Target, a putative sigma-B regulator from Thermotoga: MIDTVSVVLFSKKSHIKIARSVLRDFLQMHESSDSLIVDMEIVLGEILANVIKHTYKNDETKRIIVSYTLKDEVFHMLVRDFGPPVDPTRLKPMPPDLENPREGGYGFYIISRVTDEFRVRPLRNGNLTVVKKKLR

Starting design, a 94-residue minibinder: SGKKIRKFFKKQIRKAIKDLQKHPKDDDAQFALKRVALIFVHIMIGIGKAKKAKKVLEKFLKESEGSKGSELIAKALRAEIRHIEKHLAASDND

In silico complex, binder last:
Amino acid sequence: MIDTVSVVLFSKKSHIKIARSVLRDFLQMHESSDSLIVDMEIVLGEILANVIKHTYKNDETKRIIVSYTLKDEVFHMLVRDFGPPVDPTRLKPMPPDLENPREGGYGFYIISRVTDEFRVRPLRNGNLTVVKKKLR
Amino acid sequence: SGKKIRKFFKKQIRKAIKDLQKHPKDDDAQFALKRVALIFVHIMIGIGKAKKAKKVLEKFLKESEGSKGSELIAKALRAEIRHIEKHLAASDND
């Protein structure tokens, strides 16, 4: 059994809330735990914030496609952008700097801790970010 | 170690709690607390300080009892306390 929902957004911070609301409803419909739902909402927020700020440089006219799919007890979250290729060195999750804590820069570290797979695949026109998480 | 990062995140969690107490119906304030608590817990687990992280969250729970937004604060903090407890239980089974 496969189920999927996709949302097309503008590159706006206010649209992150819409994407999170759809994500929460999708995971609740598939009886996911509250802790898994919160984890995936945070992961989505980190990915979308990165696309808006670093890939699109806060250009609110740009589009983002977010897809939520459940297949064989594995949740898939796909984020498609149409920006330039992402620098792969920026995708490496680094351990936190314990002596010089910062307000930001924990996104990829958290994603690596709470997901089973995270990768960004360059496309002909944009990038596809892939997250996978086993529900069990 | 880990004192500086623990101190930093304790300050960020307290700030998020105060913001939620001032604006309990603001979805952004609710989400900010969930996010900072999750980041704190994963960092502390990663450096072997899970029990310390649990004590920090339990102290915030007690300090926020009865305040405006206390049910939302408790929901966010208890979710991460349960996460720590699951981690500790898995470690004890070794």

The site combined a helical surface with a loop running through target P96 to E103. The binder's helix 2 lay across a largely hydrophobic patch of target I42, Y106, Y109, I110 and V114, bordered by charged residues such as R20, D39, E46 and R113. The binder's helix 1 met the loop. All structures and outcomes here were computed, not measured, with each swap judged by how a prediction model rated the interface.

## Round 1: positions 9 and 28

Swapping binder F to L at position 9 and D to Y at position 28 was predicted to be harmful. In helix 1, L9 lost the phenylalanine's contact with target Y106, while in helix 2, Y28 gave up a salt bridge to target K17. This round could not apportion the cost, and the starting design remained the baseline.

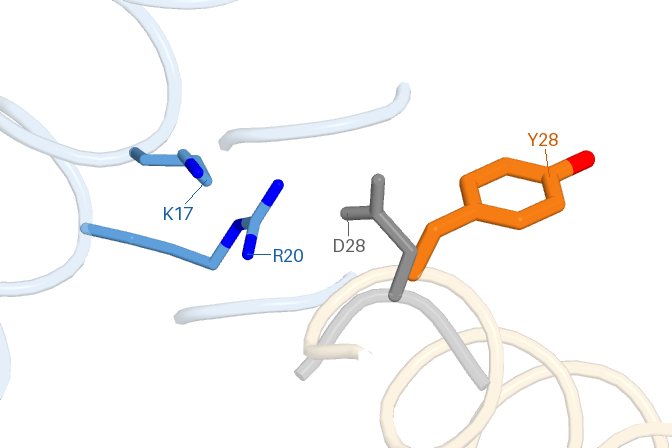
D to Y at position 28, with the old side chain gray, the new one orange, and target K17 and R20 blue. In every panel, a dashed line is a polar contact in that particular model; some don't hold up in repeat predictions, and the text doesn't count them.

## Round 2: position 43

I to L at position 43, in helix 2, scored below the baseline and was dropped. Leucine touched the same target residues as isoleucine, P96, Y106 and Y109, so the contacts did not explain the decline.

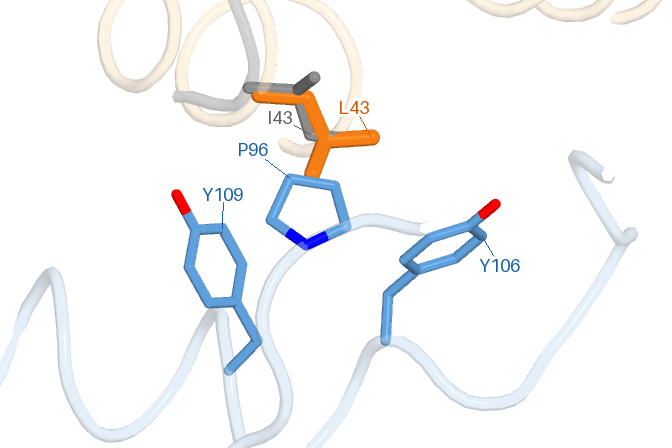
I to L at position 43, with target P96, Y106 and Y109.

## Round 3: positions 38 and 43

L to Q at position 38 with I to R at position 43 was predicted to be strongly deleterious. The binder could no longer be placed reliably, and the pair was discarded. Both swaps put polar groups on the hydrophobic face of helix 2, a plausible cause, though one alone may have done most of the damage.

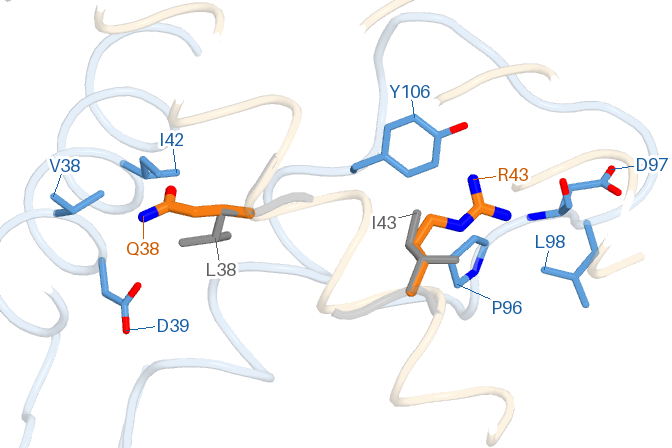
L to Q at position 38 and I to R at position 43, overlaid on the earlier pose, with target residues including D39, I42, P96 and Y106.

## Round 4: position 43

I to M at position 43 scored below the baseline and was not kept. Methionine still met target P96, Y106 and Y109, but contacts elsewhere disappeared, including a backbone hydrogen bond between binder H42 and target Y109. Together with the leucine result, this suggested a preference for isoleucine's beta-branched shape.

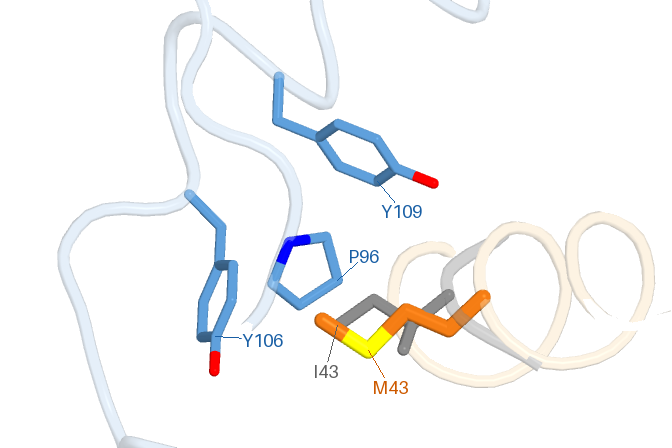
I to M at position 43, with target P96, Y106 and Y109.

## Round 5: positions 79 and 83

A to R at position 79 with H to R at position 83 was predicted to be beneficial. Neither helix 4 position had steadily touched the target before. Now R79 lay against target S35 and V38, and R83 formed a salt bridge with target D39. Arginine's reach and positive charge probably suited this acidic edge. The swaps were not tested separately, and both entered the baseline.

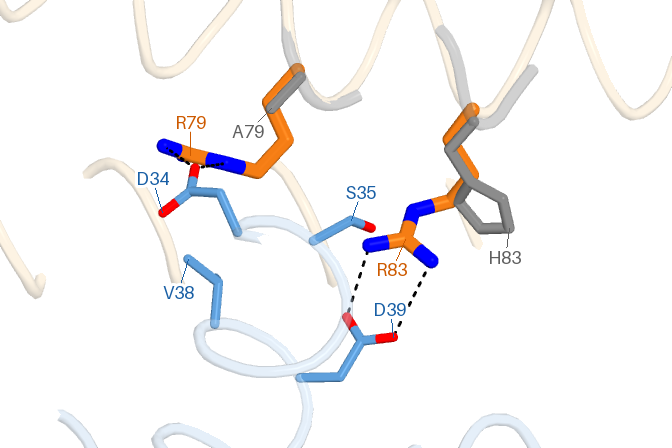
A to R at position 79 and H to R at position 83, with target D34, S35, V38 and D39.

## Round 6: position 31

F to M at position 31, in helix 2, scored above the baseline and was carried forward. Methionine kept the ring's target partners, R20, E41 and I42, while binder R35 gained packing against target E46 and binder L38 shifted from target D39 to V114. A slimmer side chain may have let the helix settle better.

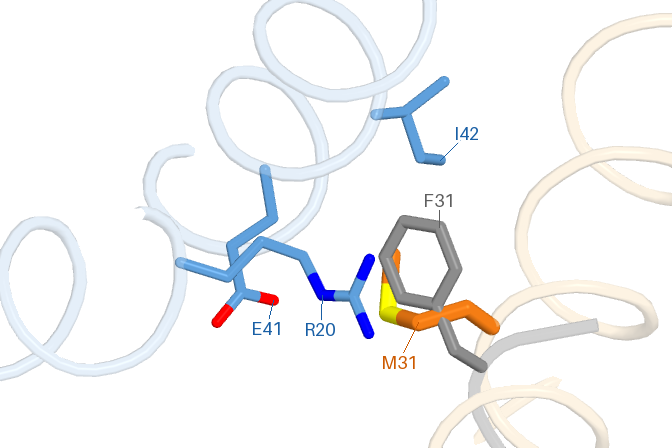
F to M at position 31, with target R20, E41 and I42.

## Round 7: positions 25 and 84

K to D at position 25 with I to V at position 84 was predicted to be neutral. The first sat in a loop and the second in helix 4, neither in lasting contact with the target before or after. The baseline stood.

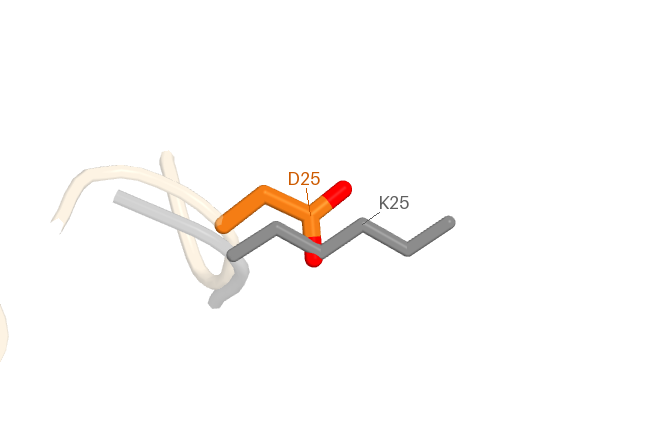
K to D at position 25, with no target residue near enough to draw.

## Round 8: positions 28 and 46

D to N at position 28 and G to D at position 46 together scored level with the baseline. Uncharged N28 only grazed target R20, which D28 had come to pair with. D46, further along helix 2, added a hydrogen bond to target Y109 and a salt bridge to target R113. Neither swap was kept.

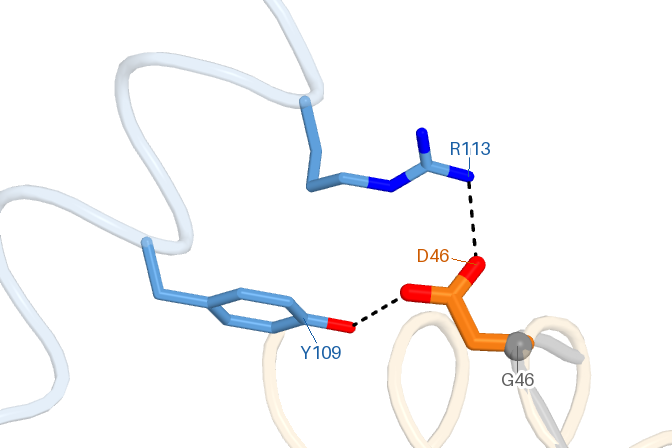
G to D at position 46, with target Y109 and R113.

## Round 9: positions 12 and 38

Q to R at position 12 with L to S at position 38 was predicted to be harmless, but was not adopted. R12, in helix 1, turned a glancing contact with target E103 into a salt bridge. S38 lost most of leucine's packing against target I42, I110 and V114. Either the effects offset each other or both were small.

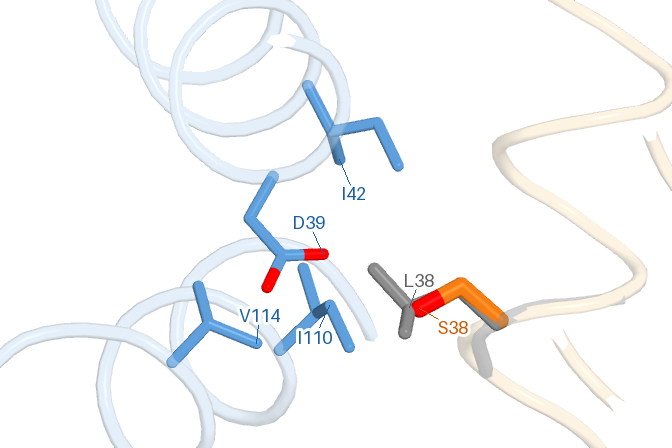
L to S at position 38, with target D39, I42, I110 and V114.

## Round 10: positions 9 and 38

F to W at position 9 with L to F at position 38 was predicted to be deleterious and was dropped. Both larger residues kept their partners, but binder I39 came away from target Y106, and the backbone hydrogen bond between binder H42 and target Y109 vanished. Extra bulk at either position may have disturbed how helix 2 sat.

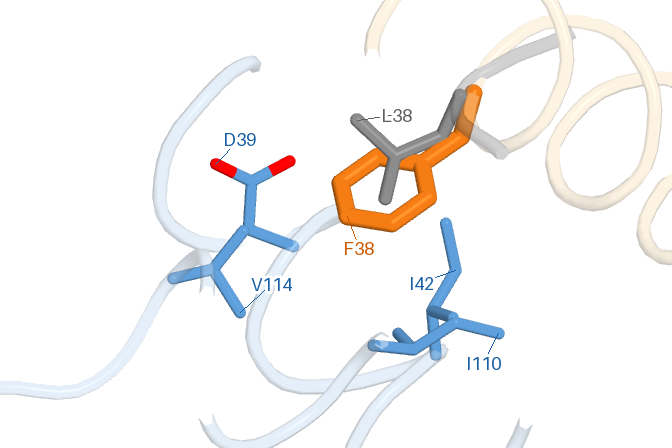
L to F at position 38, with target D39, I42, I110 and V114.

## Round 11: position 46

On its own, G to D at position 46 scored about the same as the baseline. Aspartate again reached target Y109 and R113, where glycine had made no steady contact. The cost of stripping water from the charges may have cancelled the gain. Glycine stayed.

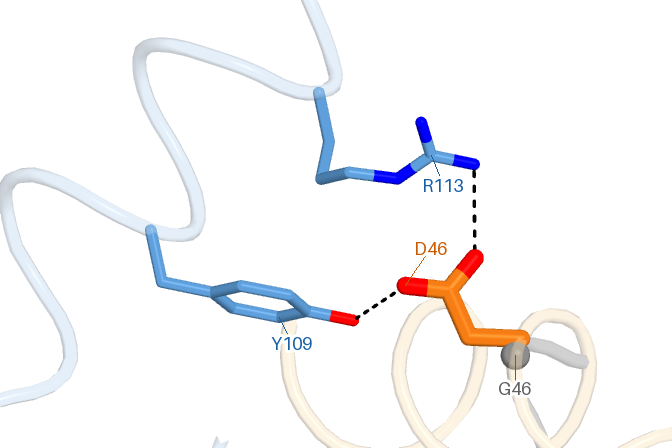
G to D at position 46, beside target Y109 and R113.

## Round 12: position 19

D to A at position 19, in helix 1, was predicted to be neutral and was not retained. Neither residue engaged the target. The salt bridge from binder D28 to target R20 disappeared at no evident cost.

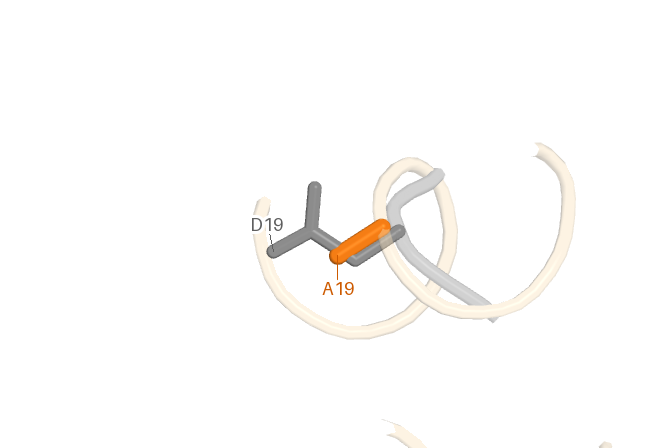
D to A at position 19, with no target residue in range.

## Round 13: position 26

The swap of D to S at position 26 scored on a par with the baseline, which stayed unchanged. This loop position had no steady target partner. Binder D28 again lost its bridge to target R20, suggesting that the pairing contributed little.

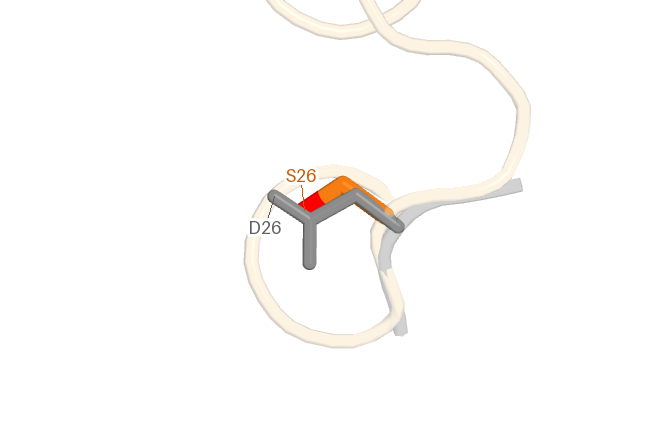
D to S at position 26, with no target residue close enough to show.

## Round 14: position 9

Alone, F to L at position 9 was predicted to be harmless. Contact with target Y106 was lost, as was binder H42's hydrogen bond to target Y109, but binder I5 gained a backbone hydrogen bond with target L98. This pointed to Y28 as the likelier problem in round 1, although the baseline had since changed. F9 stayed.

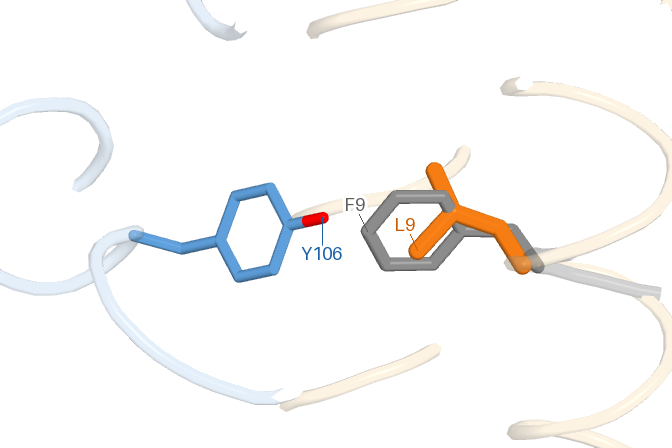
F to L at position 9, with target Y106.

## Round 15: positions 31 and 38

M to N at position 31 with L to V at position 38 was predicted to be neutral. N31 retained only target R20, and binder V38 fell short of target V114. New salt bridges, from binder D27 to target R24 and binder K34 to target E41, may have compensated. The pair was not carried forward.

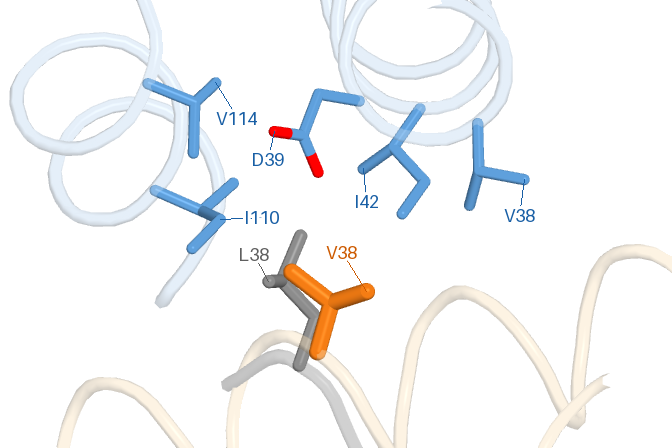
L to V at position 38, with target V38, D39, I42, I110 and V114.

## Round 16: position 1

S to D at position 1 scored level with the baseline and was set aside. The binder's N-terminal residue made no lasting target contact in either form.

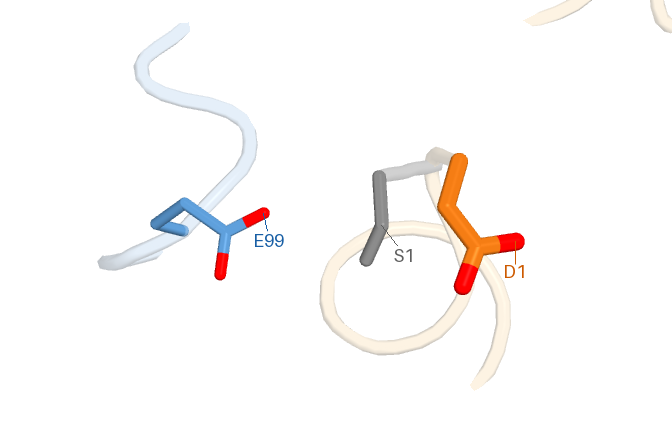
S to D at position 1, with target E99.

## Round 17: position 78

R to K at position 78 was predicted to be neutral. It preserved the charge at a helix 4 position outside the interface, and arginine stayed.

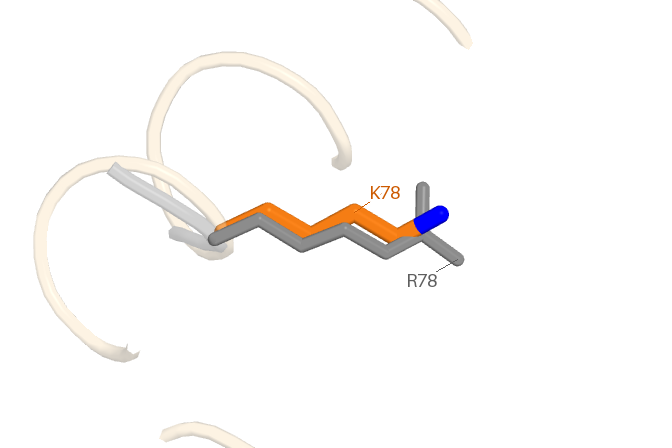
R to K at position 78, with no target residue near enough to draw.

## The resulting design

The best design carried M31, R79 and R83. It scored far above the start, and its interface was predicted with confidence.

Final sequence: SGKKIRKFFKKQIRKAIKDLQKHPKDDDAQMALKRVALIFVHIMIGIGKAKKAKKVLEKFLKESEGSKGSELIAKALRREIRRIEKHLAASDND

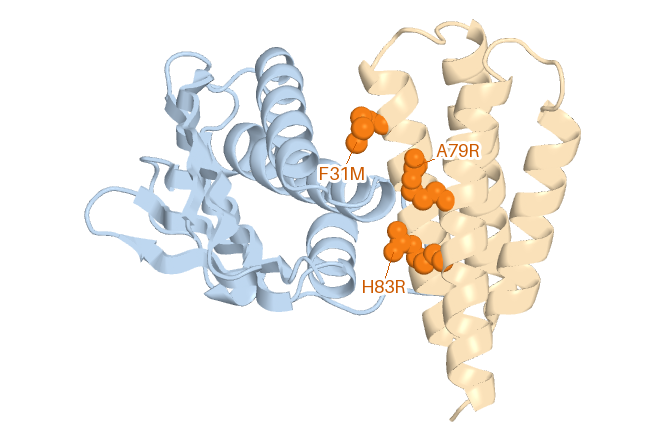
The final complex, with the target pale blue, the binder pale orange, and the side chains changed from the start as orange spheres.

## What the predictions favored

Helix 2 carried the modelled interface, with binder L38, I39, H42 and I43 covering the target's hydrophobic patch. Position 43 favored isoleucine even over leucine and methionine. Position 31 favored methionine over phenylalanine, and position 38 tolerated smaller residues, at least in paired swaps. On helix 1, binder K4, I5 and F8 met the target loop but were never varied.

At the edge, the predictions favored long, positive side chains at binder positions 79 and 83 together, facing target S35, V38 and D39. An added salt bridge was no guarantee of improvement, as position 46 showed, and swaps that stayed out of contact made little difference.

The changes to avoid, by these predictions, were replacing I43, making positions 38 and 43 polar together, enlarging positions 9 and 38 together, and probably placing tyrosine at position 28.